# Mutating a minibinder against an HflD homolog

The target is a bacterial homolog of the high frequency lysogenization protein HflD.

Target sequence: MHTLEHRTLALAGIYQAASLVDQIARRGDTVESEMATLIGSVFRQESESVVAIYAGDNLPAHVALQRGLRTMLEAISTGKHREITRYAMTLVQLEGKLGKHVSLLDRIGSGISDSADQVRYFGMTHENVLARLADLYVNTISTLSPRINVFGEPVHLENVRNKNAIRALLLAGMRSAVLWRQCGGSRWRLLFERRALINTATAMLGHA

Starting binder sequence: MSEKSREFLEKLRSLLLQRARADPENYAQYLRLMERAYQKFERASSDGDDDDEDEAFIDFLIAFFSAMR

All structures and effects on binding here are computed estimates, untested by experiment.

1. The first variant combines F8->N, D54->N, S66->K and R69->S. Binder F8 rests on target L191 and F192, D54 bonds with target Q93 and R187, and S66 and R69 lie by target T78. Would the variant lose its grip? Prediction: No, its grip tightens, and it becomes the parent sequence. N8 meets target W188, while N54 hydrogen-bonds to target T90 and touches P146. A neutral amide may suit that spot, though no single mutation can take the credit.

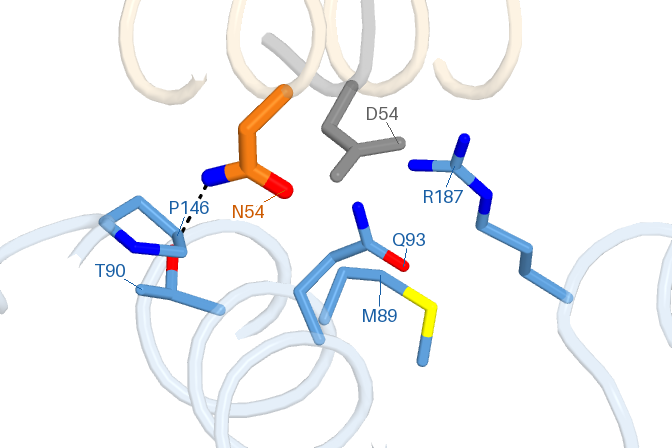
D54->N near target T90, Q93, P146 and R187, with the old side chain gray, the new one orange and target residues blue. Dashes in these pictures mark polar contacts in a single prediction; the text goes by what most predictions agree on, which may be fewer bonds.

2. S46->D changes a position with no lasting contact, and I62->V shortens a side chain lying against target R82 and T85. Is this a stronger or weaker binder than the parent sequence? Prediction: About on par, so the parent stays. D46 remains off the interface and V62 touches target G79 and R82, suggesting that a smaller hydrophobic residue suffices.

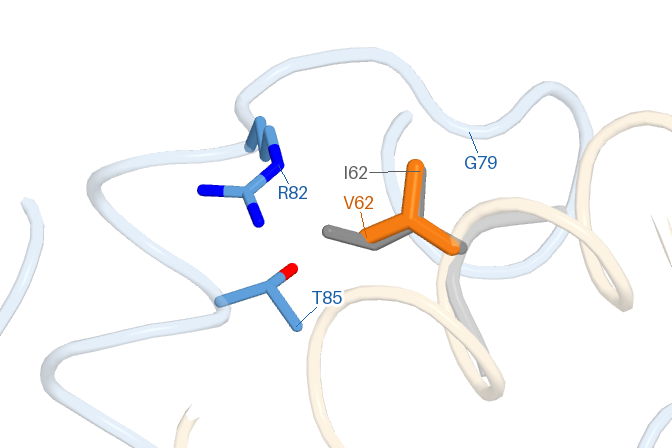
I62->V beside target G79, R82 and T85.

3. Binder L12 touches target F192, R19 sits near the like-charged target R195, and N54 bonds to target T90. Do L12->Q, R19->W and N54->T weaken the interaction? Prediction: Yes, greatly. W19 reaches target L191 and F192, but T54 loses the hydrogen bond, and binder N8, L9 and K11 lose contact with target W188 or F192. The first helix may sit less well on this aromatic patch.

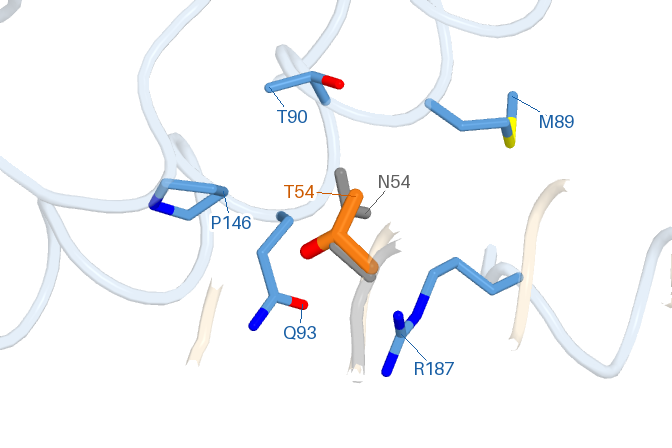
N54->T among target T90, Q93 and P146.

4. In the binder's third helix, E53 bonds with target Q93 and R187, F57 lies on target R187 and W188, and D59 pairs with target R82. Do E53->L, F57->M and D59->M push affinity up or down? Prediction: Far down. M57 keeps both neighbors, but L53 and M59 make no lasting contact. Removing acids that face arginines is the likely cost.

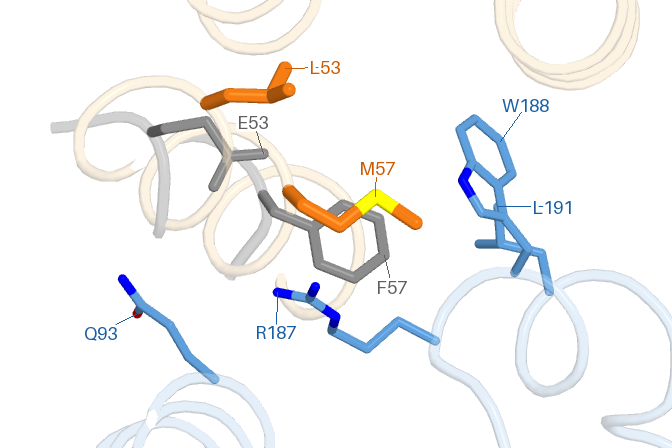
F57->M and E53->L with target Q93, R187 and W188.

5. L15->V alters a residue without a stable partner, while N54->R replaces the amide contacting target T90 and P146. Would this variant lose its hold? Prediction: Yes, its hold loosens. R54 hydrogen-bonds to target T90 and Q93, but binder D50 and D51 lose contacts with the target's S145 to R147 loop. The long arginine may displace its neighbors.

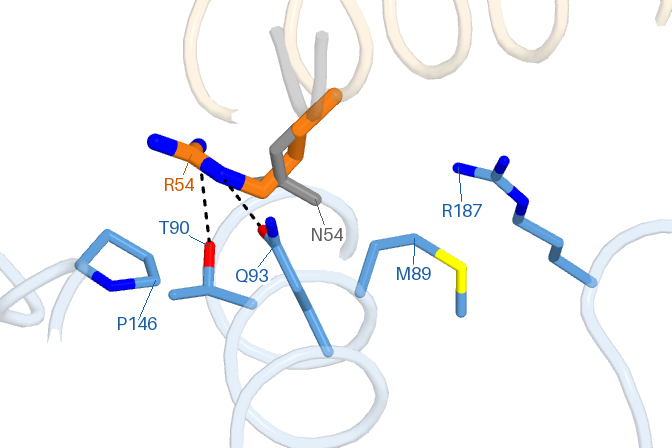
N54->R near target T90, Q93 and P146.

6. Next come L12->V, D51->E, F57->R and M68->A. The old residues touch, respectively, the target's F192, its P146 and R147, its R187 and W188, and its R194. Is the variant stronger or weaker than the parent sequence? Prediction: Much weaker. No reliable bound arrangement emerges, so contacts cannot explain the result. Putting arginine beside target R187 is one plausible problem.

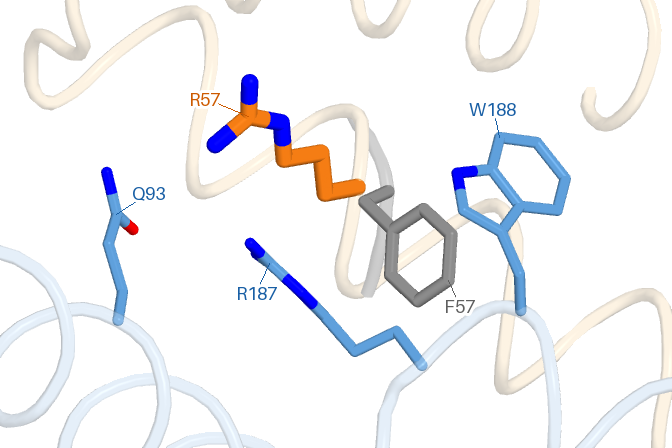
F57->R with target Q93, R187 and W188.

7. Binder D59 forms a salt bridge with target R82, and L61 nestles against target M89 and L191. Do D59->Y and L61->F weaken the interaction? Prediction: Yes, sharply. Y59 only grazes the arginine. F61 adds target T85 and L190 as neighbors, yet binder E53 loses its bonds. Lost charge pairing, crowding by the ring, or both could be responsible.

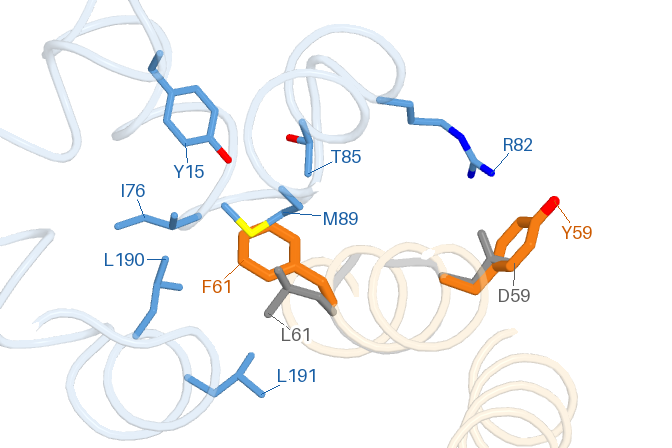
L61->F and D59->Y with target R82, M89, L190 and L191.

8. Binder F57 covers target R187 and W188, while F65 sits among target A75, I76, L190 and R194. Which way do F57->M and F65->M move affinity? Prediction: Neither way, it seems, and the parent stays. M57 retains target R187, and M65 retains target I76 and R194. Flexible, hydrophobic methionine apparently substitutes for either ring, which points to the lost acids in variant 4.

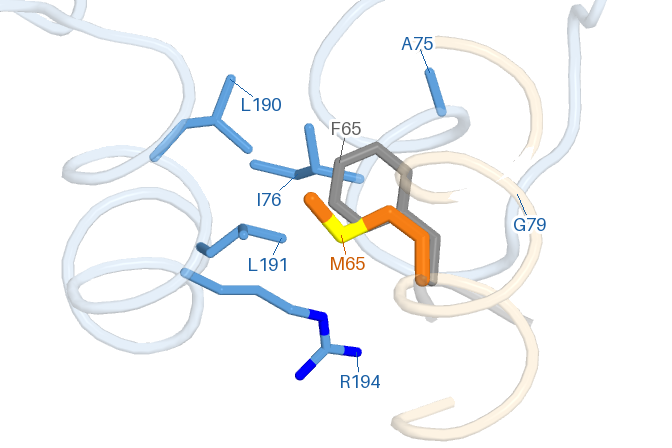
F65->M among target A75, I76, L190 and R194.

9. S5->T and L15->I change first-helix residues lacking stable contacts, and I58->T changes one resting on target R86 and M89. Would the binder's grip loosen? Prediction: No, it tightens, and this becomes the parent sequence. I15 reaches target F192, T58 adds target T85, and binder D59 switches from target R82 to R86. Better packing on either helix could explain the gain.

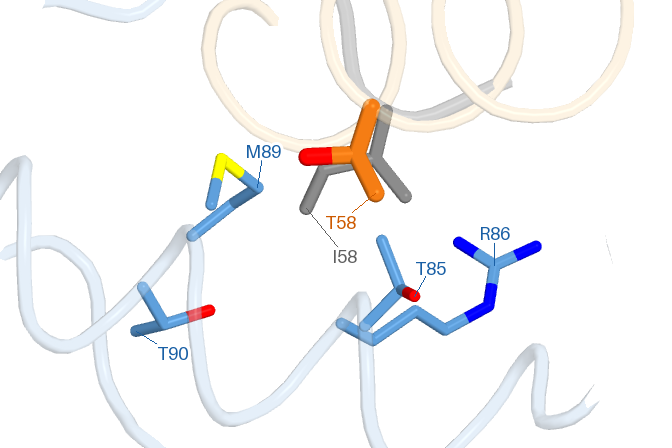
I58->T beside target T85, R86 and M89.

10. Binder L9 and F64 touch target W188 and L191 respectively, while D51 and D59 pair with target R147 and R86. Is a variant with L9->M, D51->Y, D59->V and F64->I stronger or weaker? Prediction: Far weaker. I64 keeps its contact and Y51 touches target P146, but M9 only brushes the tryptophan. Both salt bridges disappear, which probably contributes.

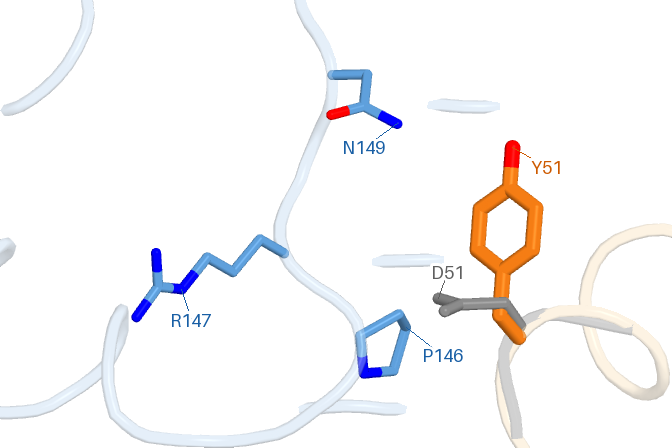
D51->Y near target P146, R147 and N149.

11. Binder L12 now skims target W188 and F192, and E53 pairs with target R187. Do L12->V and E53->P weaken the interaction? Prediction: Yes. V12 rests on target F192, but P53 has no partner, and binder D50 loses target K97 and S145. Proline removes the charge and, lacking a backbone amide hydrogen, may also distort the third helix.

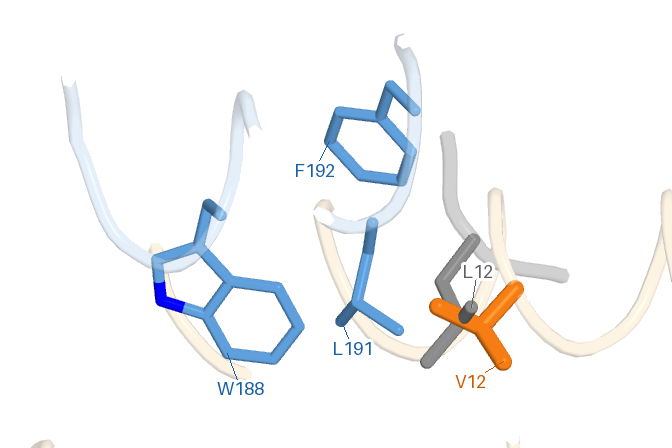
L12->V with target W188, L191 and F192.

12. Binder R19 lies near target R194 and R195, F41 and F57 both touch target W188, and F65 contacts target I76, L190 and R194. Do R19->F, F41->W, F57->Y and F65->W raise or lower affinity? Prediction: They lower it greatly. W65 adds target A75 and Y57 bonds to the backbone of target R187, but F19 finds no partner. Neither W41 nor Y57 holds target W188, suggesting that the larger rings fit poorly.

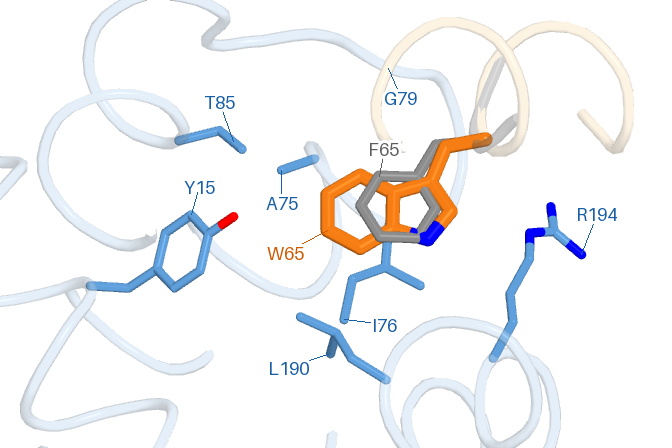
F65->W among target A75, I76, L190 and R194.

13. Binder D51 engages target P146 and R147, F64 touches target L191, F65 meets target I76, L190 and R194, and K66 grazes target T78 and G79. Would D51->E, F64->Y, F65->Q and K66->Y cost the binder its grip? Prediction: Yes, it loosens greatly. Y64 adds target R194, but E51 keeps only target P146 and Q65 only target I76. Polar glutamine probably suits this largely hydrophobic site poorly.

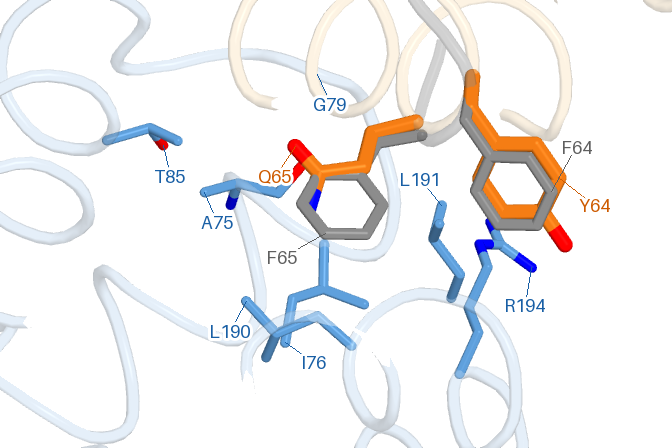
F65->Q and F64->Y with target I76, L190, L191 and R194.

14. D51->Q neutralizes the acid paired with target R147, and L61->A trims a side chain touching target M89, L190 and L191. Is the variant stronger or weaker? Prediction: Stronger, making it the parent sequence. Q51 still touches target P146 and bonds to the R147 backbone. A61 makes little contact, but binder T5 and L12 settle onto the target's W188, L191 and F192 patch. Alanine may let the helices seat better, though neither mutation is tried alone.

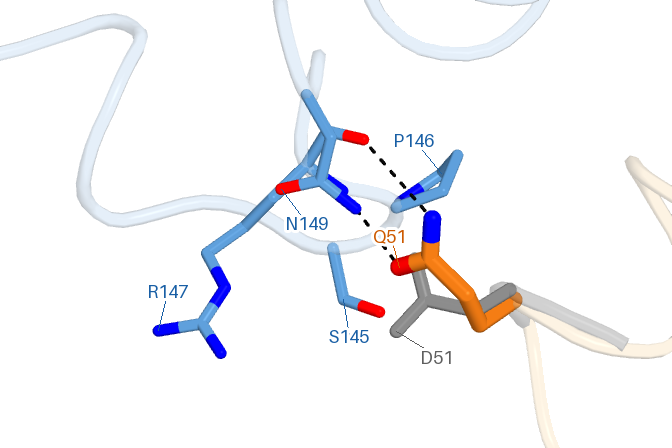
D51->Q beside target S145, P146 and R147.

15. Binder K11 leans on target F192, and E53 bonds with target Q93 and R187. Do K11->R and E53->D weaken the interaction? Prediction: No, it is essentially unaffected, and the parent stays. R11 retains target F192 and D53 the salt bridge, so preserving the charges seems enough, even without the bond to target Q93.

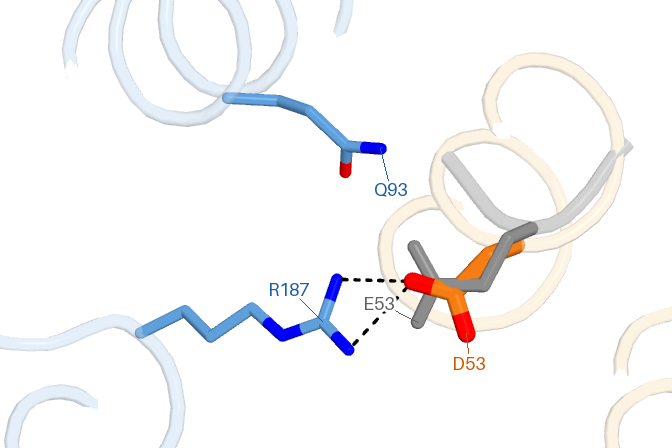
E53->D with target Q93 and R187.

16. Binder I62 lies against target R82, T85 and R86, F64 touches target L191, and K66 brushes target T78 and G79. Do I62->R, F64->L and K66->N push affinity up or down? Prediction: Steeply down. The modeled complex is too uncertain to supply contacts, but R62 might be repelled by the target's nearby arginines.

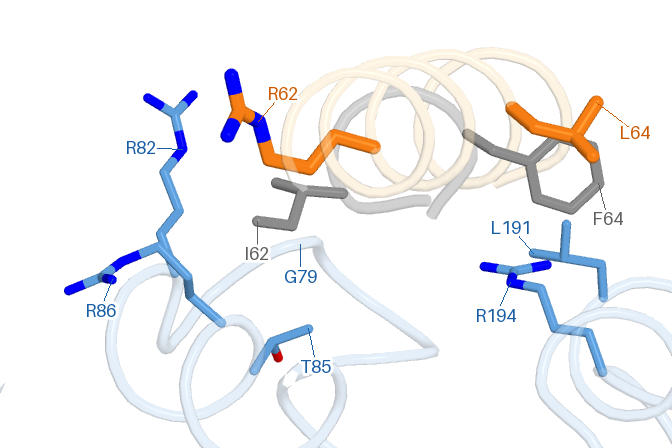
I62->R and F64->L with target R82, T85, R86 and L191.

The best design overall is variant 14, which carries the mutations of variants 1, 9 and 14 and is predicted to bind far better than the start.

Final sequence: MSEKTRENLEKLRSILLQRARADPENYAQYLRLMERAYQKFERASSDGDDQDENEAFTDFAIAFFKAMS

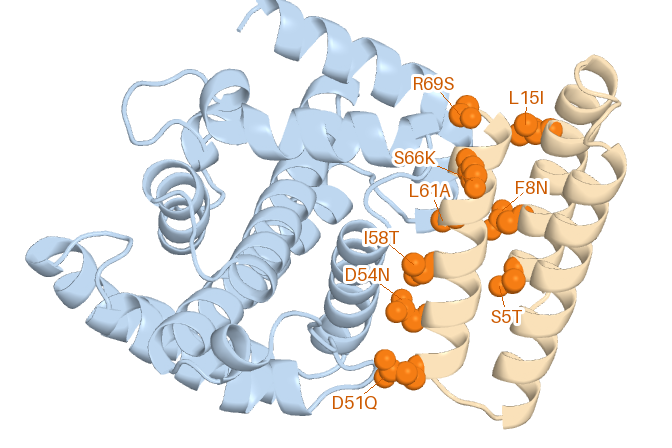
The final complex, with the target pale blue, the binder pale orange and side chains that differ from the start as orange spheres.

What does this target want from a binder? The predictions favor hydrophobic cover for target W188, L191 and F192, supplied by binder L9, L12, I15, F41, F57, F60 and F64, with F65 extending to target I76 and L190. Methionine is tolerated at binder positions 57 and 65, and valine at 62. Around this core, they favor acids at binder positions 50, 53 and 59, facing target K97, R187 and R86, and amides at 51 and 54, bonding to the target's R147 backbone and T90. Small residues appear to suit binder positions 58 and 61.

Because mutations come in groups, the warnings are tentative. The predictions disfavor removing the binder's acids at 53 or 59, placing arginine at 54, 57 or 62, replacing L12 or F64, enlarging the core side chains, and making position 65 polar.